Researcher: The target is the Universal stress protein from Roseobacteraceae, with this sequence: MEVMTKTVLCAIDGSLHDQEAIRLSVAIAAGMDAKLNLLAVDHVNFDGRSAPVHELGHQKVQELLTKSRDIAIEAGCPDPRMTAVAGRDIARAILNYAEEQHVDHIVLGTGEKMFVERLLIGSVSHDVVLGAHCGVSVAR
The starting binder, which serves as the first reference, is: MSEEEEGDWFLVLEIDRYENGKSDNFLTFKFGGIVLVEIRVKGNSIELLEYQDLPKSLKRLIKRHVREYFKDDEELVADLKFRRRR

Predicted complex (target, then binder):
Amino acid sequence: MEVMTKTVLCAIDGSLHDQEAIRLSVAIAAGMDAKLNLLAVDHVNFDGRSAPVHELGHQKVQELLTKSRDIAIEAGCPDPRMTAVAGRDIARAILNYAEEQHVDHIVLGTGEKMFVERLLIGSVSHDVVLGAHCGVSVAR
Amino acid sequence: MSEEEEGDWFLVLEIDRYENGKSDNFLTFKFGGIVLVEIRVKGNSIELLEYQDLPKSLKRLIKRHVREYFKDDEELVADLKFRRRR
């Protein structure tokens, strides 16, 4: 029997809650003896008439991943993997990536952003919880 | 409830890992988990390597996404051209 290394996926989007999501994901990965994959998500607004608009784009994604790696290292994960996805439906992007990589646990922040500061519970978190085939944790 | 929901023209970009603060030069444009275009950043230019013949409308859409993703690097996206991956 071949036992594959478990994977924890932590989705980050540049919101204020990324830090707590990363810290929680490090703790979960340690407890599961799993590797940590930091997944930057770049929401794309596209209405079919104008050019697509990436909320982050290349430079901000690079900055986000670098900052998140440093947070993960400081929290006790010395070599997190880093990836980014961009899409209109980021819950589906997260779920598809988790399936492709056989992720064992997903960690999300609340999804709140400064410009959309009054979203109660993120629709992304709701959709990921409902669609995931593995455990999901939401950090505050 | 629209055909855009069925014909998902927006694709997921997968960006590989950073090492030692250097930017990742390997990106992929996927649709349904299938890699359609590999995006390579070389110096001041971008190569779009298509894995198969793509419809012109999809190529235009991919170029728009690449230009927006690299919007802060205007010189890189000034002249985007597709090449066939060999």
């Amino acid at each position: 029997m071949e036992v594959m290394t478990k994977t924890v996926l932590c989705a980050i989007d540049g919101s204020l809650h990324d830090q707590e999501a990363i810290r929680l994901s490090v703790a979960i990965a340690a407890g599961m003896d799993a590797k940590l994959n930091l997944l930057a998500v770049d929401h794309v607004n596209f209405d079919g008439r104008s050019a697509p608009v990436h909320e982050l784009g290349h430079q901000k994604v690079q900055e986000l991943l670098t900052k998140s790696r440093d947070i993960a290292i400081e929290a006790g994960c010395p070599d997190p993997r880093m990836t980014a996805v961009a899409g209109r439906d980021i819950a589906r992007a997260i779920l598809n990536y988790a399936e492709e990589q056989h992720v064992d646990h997903i960690v999300l922040g609340t999804g709140e952003k400064m410009f959309v500061e009054r979203l109660l519970i993120g629709s992304v978190s709701h959709d990921v919880v409902l669609g995931a085939h593995c455990g999901v944790s939401v950090a505050r | 409830m629209s055909e855009e929901e069925e014909g998902d023209w927006f694709l997921v970009l997968e960006i590989d890992r950073y090492e030692n603060g250097k930017s990742d030069n390997f990106l992929t444009f996927k649709f349904g988990g299938i890699v359609l275009v590999e995006i390579r950043v070389k110096g001041n230019s971008i190569e779009l390597l298509e894995y198969q013949d793509l419809p012109k409308s999809l190529k235009r859409l991919i170029k728009r996404h690449v230009r927006e993703y690299f919007k802060d690097d205007e010189e890189l996206v000034a002249d985007l051209k597709f090449r066939r991956r060999r």
Every structure and every verdict on binding discussed here comes out of a computer model; none has been measured in a laboratory.
Trial 1 combines three mutations: R17W, S23H and D72Q. In the reference, binder R17 on strand 2 only grazes target D79, S23 on strand 3 only grazes target Q62, and D72, in the loop after helix 2, sits against target Q59. Were the binder to carry all three, how would it fare against the target relative to the reference?

Modeller: Likely worse than the reference, by the model's estimate. The model doesn't settle on a reliable pose for this variant, so no new contacts can be read. R17W does remove a positive charge near the acidic D79, but with three mutations made together, the loss can't be pinned on any one. The starting binder remains the reference.

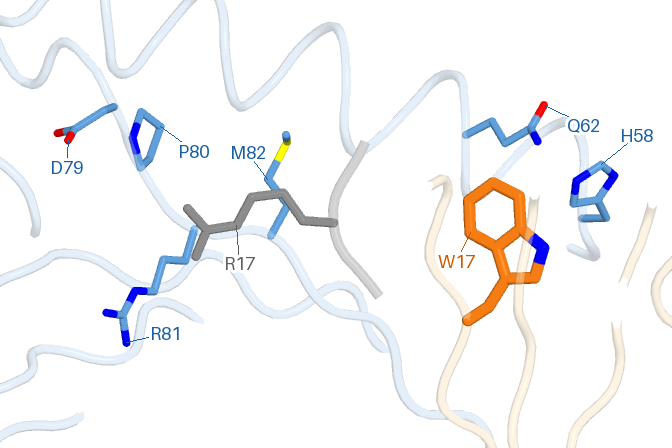
R17W, one of the mutations in trial 1, laid onto the earlier design's pose near target residues H58, Q62, D79 and M82, with the old side chain in gray, the new one in orange and the target's residues in blue. Dashes in these pictures mark polar contacts in a single prediction; the description keeps to bonds found in a majority of the models.

Researcher: Trial 2 is a single mutation, K71R, in the loop just after helix 2. The lysine's side chain hydrogen-bonds to the backbone of target H54. Does K71R strengthen the binding of the binder to the target?

Modeller: Yes, it is predicted to strengthen binding. R71 keeps the hydrogen bond to the backbone of H54 and adds one to the backbone of L56. Elsewhere, the salt bridge between binder D8 and target R92 disappears from the model. A plausible reason for the gain is that arginine, with more hydrogen-bonding groups than lysine, can serve two backbone sites at once. K71R is carried forward, and this variant is the new reference.

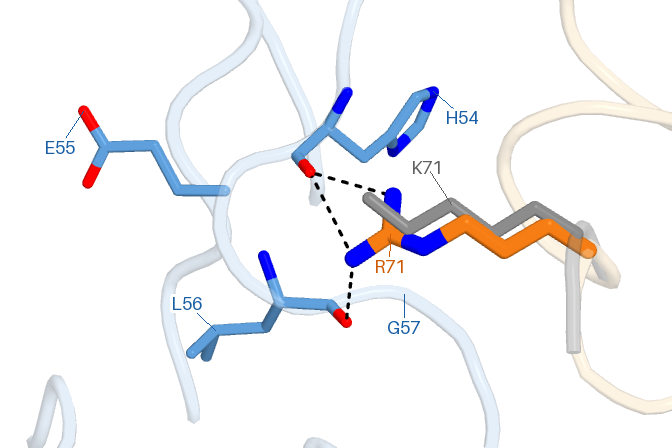
K71R beside target residues H54, E55, L56 and G57.

Researcher: Trial 3 stays at that position with R71F. The arginine now holds the backbones of target H54 and L56. Is binding gained or reduced with R71F?

Modeller: Reduced, according to the prediction. The model gives no dependable placement for F71, so its contacts are unknown. Phenylalanine's side chain can't form the hydrogen bonds that arginine makes here, which probably accounts for at least part of the loss. The reference keeps R71.

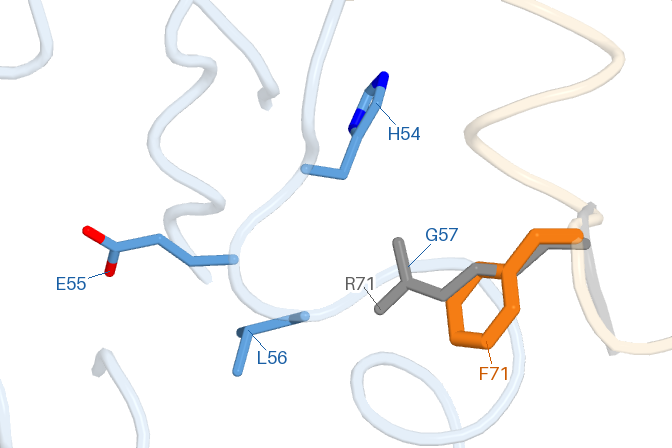
R71F beside target residues H54, E55, L56 and G57.

Researcher: Trial 4 is Y69N, near the end of helix 2. Binder Y69 packs against target H54, G57, H58 and V61, and its backbone pairs with the backbone of H58. What's the verdict on Y69N?

Modeller: Unfavourable, with much weaker binding predicted. The variant has no trustworthy pose, so there are no replacement contacts to describe. Asparagine is smaller and has no aromatic ring, so it likely can't fill the space the tyrosine occupies among those four target residues. The reference is unchanged.

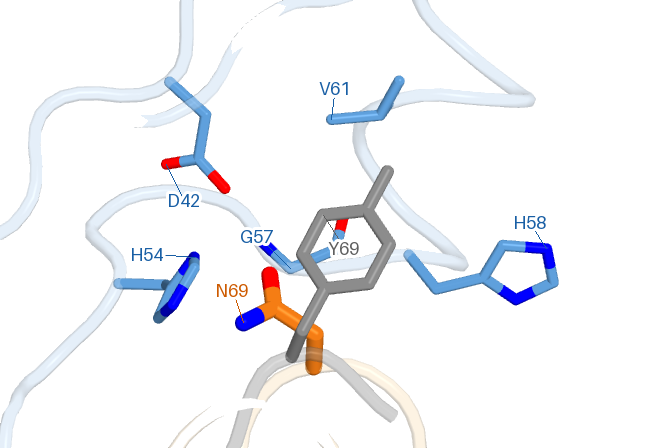
Y69N, laid onto the earlier design's pose, near target residues H54, G57, H58 and V61.

Researcher: Trial 5 moves to strand 1 with L13P. Binder L13 makes only slight contact with target A84. Were the binder to carry L13P, how would it fare against the target relative to the reference?

Modeller: Likely worse than the reference, the model suggests. No pose is clear enough to show what P13 touches. With so little side-chain contact to lose, the likelier problem is the backbone: proline lacks the backbone N–H that strands use for pairing. The mutation is dropped.

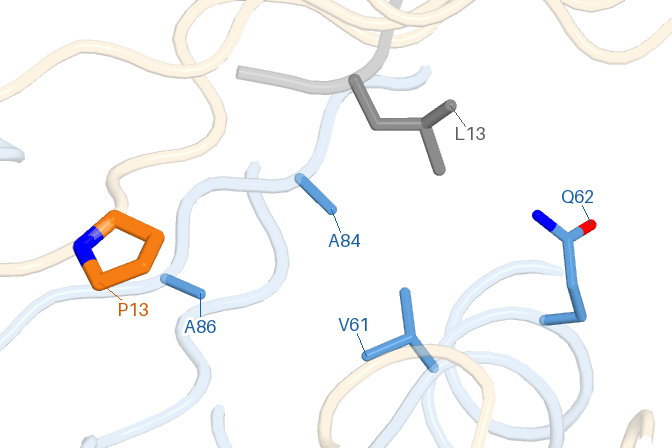
L13P, laid onto the earlier design's pose, near target residues V61, Q62, A84 and A86.

Researcher: Trial 6 is E68D on helix 2. Binder E68 packs against target P52, V53 and H54, and its side chain hydrogen-bonds to the backbone of H54. Does E68D strengthen the binding of the binder to the target?

Modeller: Yes, binding is predicted to strengthen. D68 still packs on P52 and V53 and keeps the hydrogen bond to the backbone of H54, while adding a second hydrogen bond to H54. Binder R64 also packs on P52 in this model. The charge is the same and only the length differs, so the shorter acid may simply fit this spot better. This variant becomes the reference.

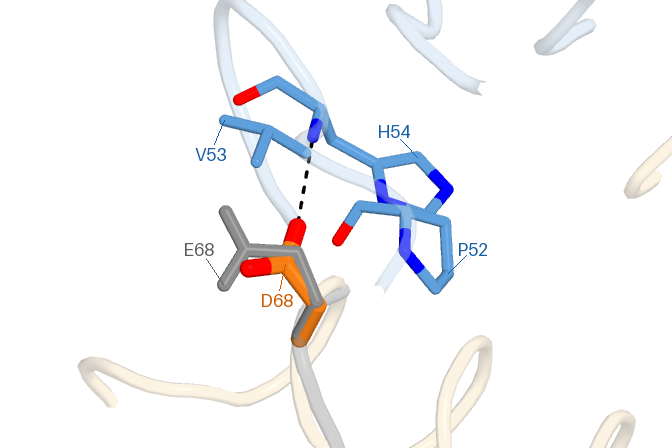
E68D beside target residues P52, V53 and H54.

Researcher: Trial 7 pairs R64H with Y69A, both on helix 2. Binder R64 packs on target P52, and Y69 has the same contacts as before, with H54, G57, H58 and V61. Is binding gained or reduced with the pair?

Modeller: Reduced, and by a large margin in the prediction. Neither new side chain can be placed with any confidence. Alanine takes away nearly all of the tyrosine's bulk, which fits the result for Y69N, but this trial alone can't divide the loss between the two mutations. The reference stands.

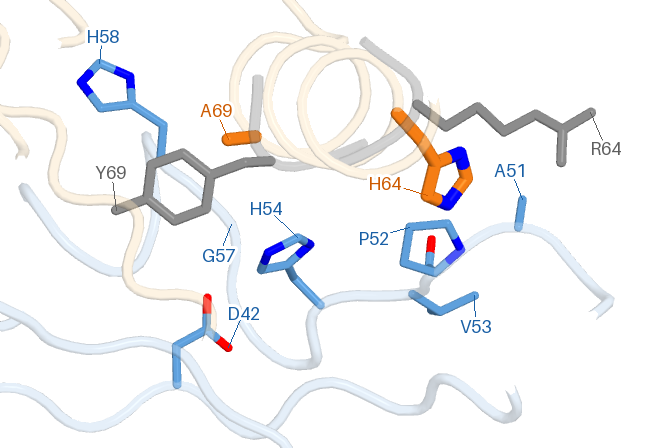
Y69A and R64H, laid onto the earlier design's pose, near target residues P52, V53, H54, G57 and H58.

Researcher: Trial 8 has three mutations: E6R and G7A on helix 1, and D73P in the loop after helix 2. Binder E6 and G7 make no steady contact with the target, while D73 hydrogen-bonds to target H58 and Q59 and packs on Q59. What's the verdict on the set?

Modeller: Unfavourable, with far weaker binding predicted. The interface isn't resolved well enough to list new contacts. Proline can't replace the aspartate's side-chain hydrogen bonds, so D73P is one candidate, but the other two mutations could contribute as well. The reference is kept.

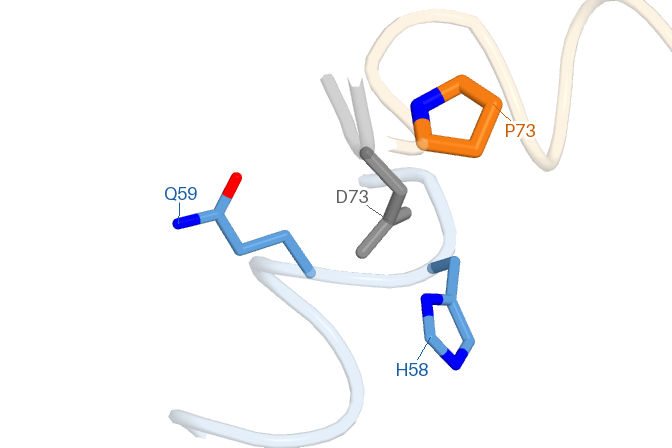
D73P beside target residues H58 and Q59.

Researcher: Trial 9 returns to position 69 with Y69R. The tyrosine still packs against target H54, G57, H58 and V61. Were the binder to carry Y69R, how would it fare against the target relative to the reference?

Modeller: Likely far worse than the reference, as modelled. Again, no believable pose emerges. Arginine is long, so length alone doesn't seem to be enough; what it lacks is the aromatic ring, and it brings a positive charge. Y69 stays.

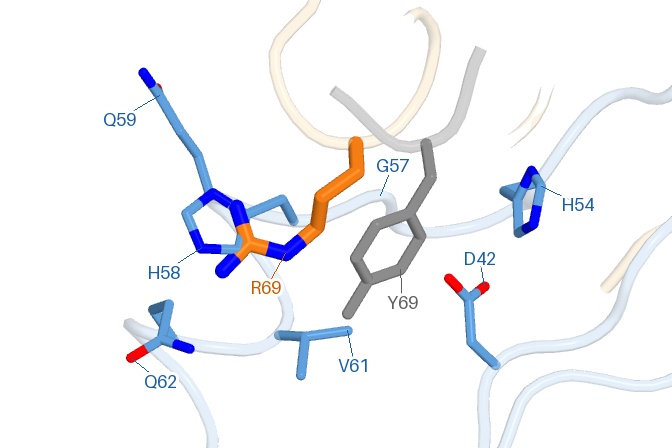
Y69R, laid onto the earlier design's pose, near target residues H54, G57, H58 and V61.

Researcher: Trial 10 is N25Y, in a binder loop. The asparagine only brushes target H58. Does N25Y strengthen the binding of the binder to the target?

Modeller: No, binding is predicted to stay about the same. Y25 packs on H58 and hydrogen-bonds to it, but the whole pose shifts. Binder D72 loses a backbone hydrogen bond to target Q59, and D73 loses its hydrogen bonds to H58 and Q59. The new contacts and the lost ones may roughly cancel. N25 is retained in the reference.

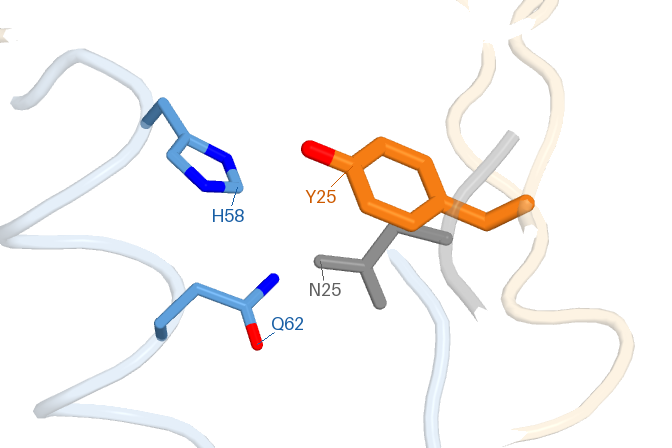
N25Y beside target residues H58 and Q62.

Researcher: Trial 11 joins L13E on strand 1, G33L in a loop, and R71K. Binder L13 barely meets target A84, G33 has no steady contact, and R71 hydrogen-bonds to the backbones of target H54 and L56. Is binding gained or reduced with these three?

Modeller: Gained, in the model's estimate. E13 hydrogen-bonds to H58 and pairs backbone to backbone with A84. L33 packs on target N96. K71 keeps only the bond to the backbone of H54. Binder V12 now packs on target Y97 and N25 hydrogen-bonds to H58, while the D72 and D73 hydrogen bonds to H58 and Q59 are lost. The new contacts from E13 and L33 may outweigh what R71K gives up, though the trial doesn't separate them. All three mutations go into the new reference, so position 71 is lysine again.

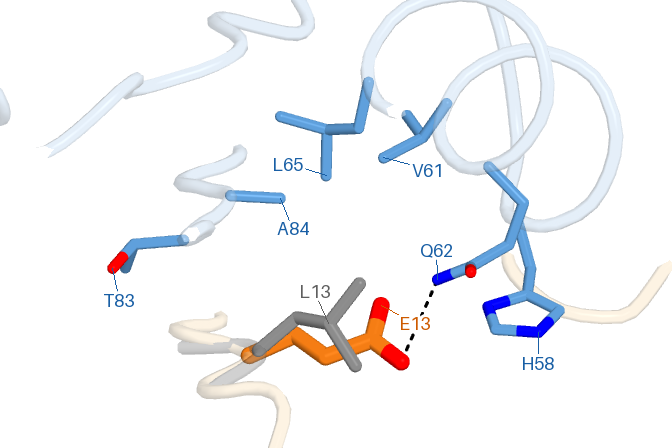
L13E beside target residues H58, Q62, T83 and A84.

Researcher: Trial 12 is D68F. Binder D68 packs on target P52 and V53, and hydrogen-bonds both to H54 and to its backbone. What's the verdict on D68F?

Modeller: Unfavourable, with weaker binding predicted. F68 packs on target A51, P52 and V53, and binder R64 now reaches F46. However, both hydrogen bonds to H54 are gone, as are the packing of Y69 on V61 and of D72 on Q59. Extra greasy contact probably doesn't make up for the lost polar ones. D68 remains in the reference.

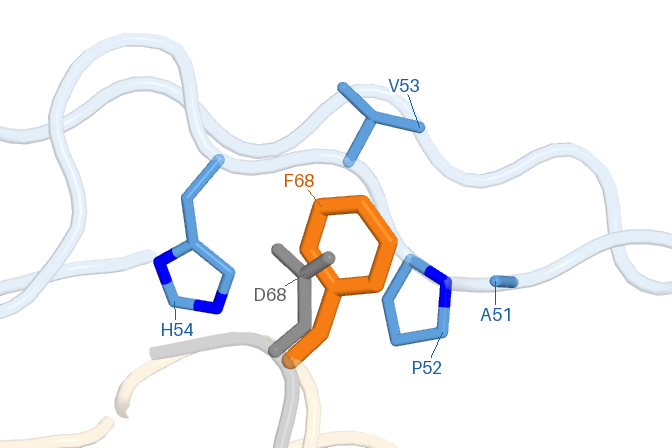
D68F beside target residues A51, P52, V53 and H54.

Researcher: Trial 13 is F10L on strand 1. Binder F10 packs against target R92 and A93. Were the binder to carry F10L, how would it fare against the target relative to the reference?

Modeller: Likely on par with the reference, the prediction says. L10 makes only light contact with V85, A86, G87 and A93. Binder D73 regains a hydrogen bond to H58, but V12 loses Y97, and E13 and N25 lose their hydrogen bonds to H58. On contacts alone a drop would be unsurprising, so they don't fully explain the level result. The reference keeps F10.

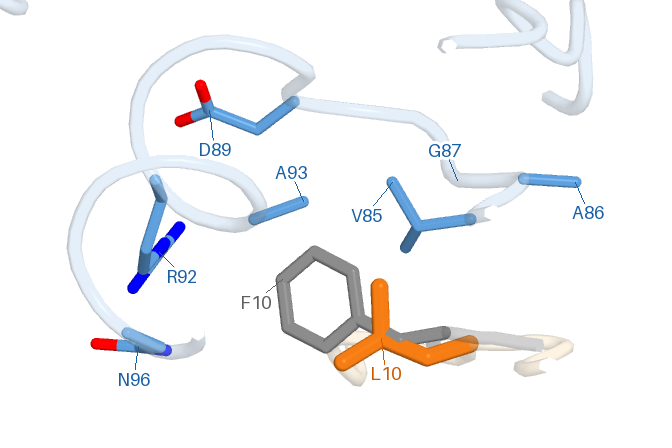
F10L beside target residues V85, G87, R92 and A93.

Researcher: Trial 14 changes three positions: F10Y, E13G and D68Y. Binder F10 packs on target R92 and A93, E13 hydrogen-bonds to H58 and pairs with the backbone of A84, and D68 has its contacts with P52, V53 and H54. Do these mutations strengthen the binding of the binder to the target?

Modeller: No, binding is predicted to get much weaker. The variant's contacts can't be read from so uncertain a model. Glycine has no side chain to replace E13's hydrogen bond, and D68Y removes an acid from a spot where D68F also did poorly, but the three effects can't be told apart. Nothing is carried forward.

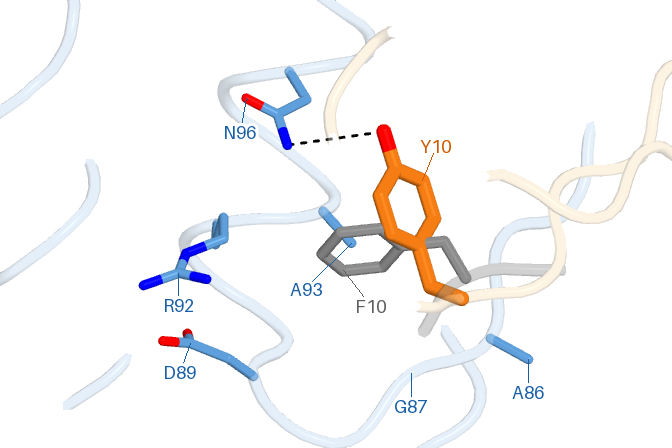
F10Y beside target residues G87, R92, A93 and N96.

Researcher: Trial 15 pairs D8Q on helix 1 with K71R. In the current reference, binder D8 forms a salt bridge with target R92, and K71 hydrogen-bonds to the backbone of H54. Is binding gained or reduced with the pair?

Modeller: Gained, as predicted. Q8 has no steady contact, so the salt bridge is lost. R71 again hydrogen-bonds to the backbones of both H54 and L56. Binder E6 now packs on target D47 and R88, while N25 loses its hydrogen bond to H58 and Y69 its packing on V61. K71R also helped alone in trial 2, so it may well contribute here; what D8Q does by itself is unknown. Both mutations enter the new reference.

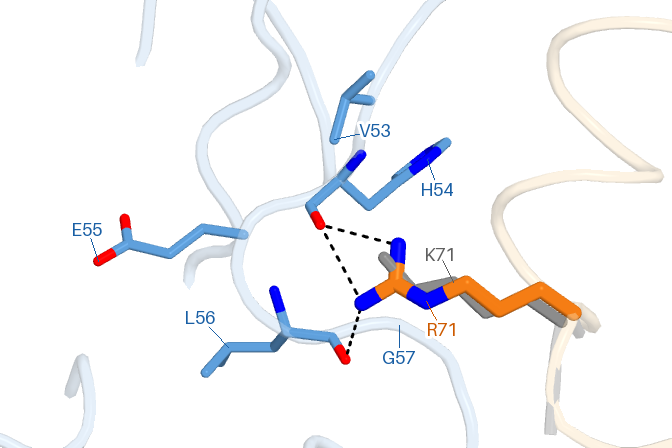
K71R beside target residues H54, E55, L56 and G57.

Researcher: Trial 16 combines L33F with D68N. Binder L33 packs on target N96 and E100, and D68 packs on P52 and V53 while hydrogen-bonding to H54 and its backbone. What's the verdict on the pair?

Modeller: Neutral. Binding is predicted to be unchanged. F33 packs on N96, E99 and E100. N68 packs on P52, V53 and H54, and hydrogen-bonds to the backbones of P52 and H54. Asparagine is uncharged but still polar, which may be why the hydrogen bonding at this spot survives. The reference stays as it is.

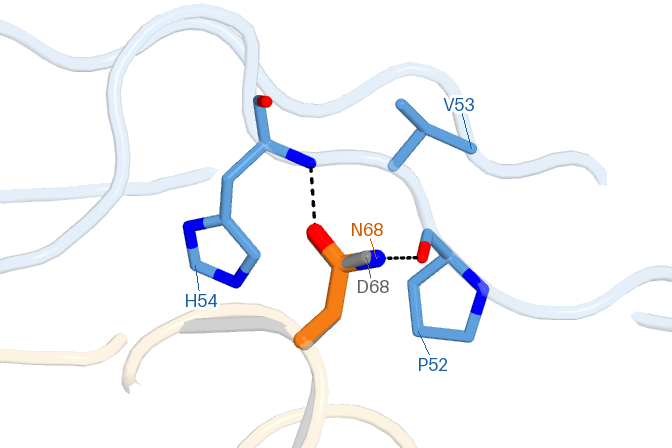
D68N beside target residues P52, V53 and H54.

Researcher: Trial 17 is D68I, against the same contacts with target P52, V53 and H54. Were the binder to carry D68I, how would it fare against the target relative to the reference?

Modeller: Likely far worse than the reference, by the model's reckoning. The pose is too uncertain to yield contacts. Isoleucine's side chain can't hydrogen-bond to H54, which is the probable weakness. The reference is not replaced.

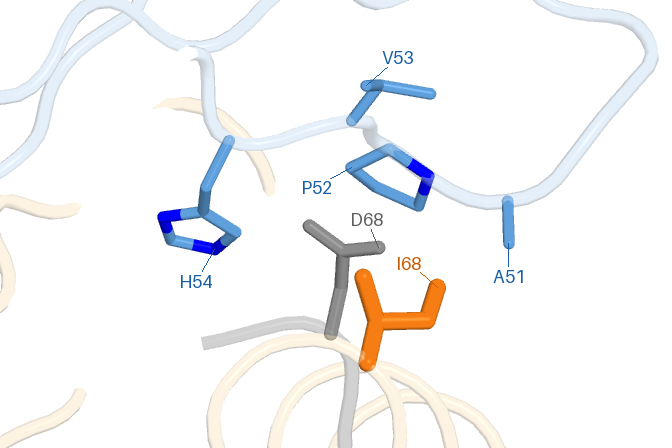
D68I beside target residues A51, P52, V53 and H54.

Researcher: Which design is the best overall, and how does it differ from the start?

Modeller: It is the variant from trial 15, predicted to bind far better than the starting binder. It carries D8Q, L13E, G33L, E68D and K71R, and its sequence is: MSEEEEGQWFLVEEIDRYENGKSDNFLTFKFGLIVLVEIRVKGNSIELLEYQDLPKSLKRLIKRHVRDYFRDDEELVADLKFRRRR

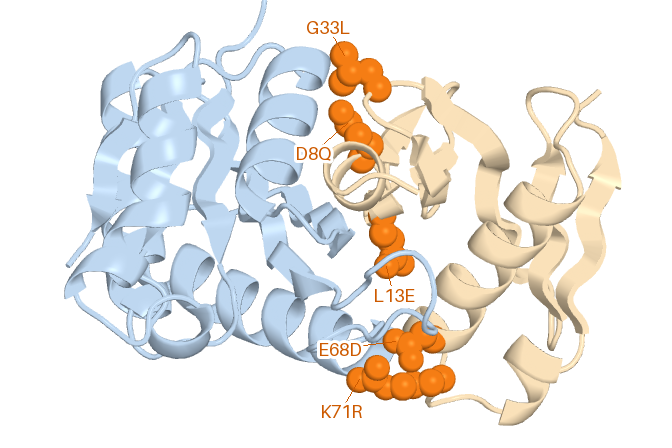
The whole final complex, with the target in pale blue, the binder in pale orange and the side chains that differ from the start as orange spheres.

Researcher: So what does this target want from a binder?

Modeller: The predictions favor a helix 2 that ends in the right mix of side chains against the target's 52–61 stretch. Position 69 wants tyrosine, packed among H54, G57 and H58: asparagine and arginine each cost a great deal alone, and alanine did so alongside R64H. Position 68 wants a short polar side chain that can hydrogen-bond at H54. Aspartate beats glutamate, and asparagine held level alongside L33F, whereas phenylalanine and isoleucine both lose despite the nearby P52 and V53. Position 71 wants a long hydrogen-bonding side chain for the backbones of H54 and L56, with arginine ahead of lysine when tested alone and phenylalanine poor.

On strand 1, position 10 tolerates either phenylalanine or leucine. Position 13 should avoid proline; glutamate looks promising there beside H58, but it was only tested in company. The same doubt applies to a hydrophobic residue at 33 against N96 and E100, and to giving up the D8 salt bridge. Above all, the predictions advise against trading the polar contacts at H54 for grease, or the tyrosine at 69 for anything tried so far.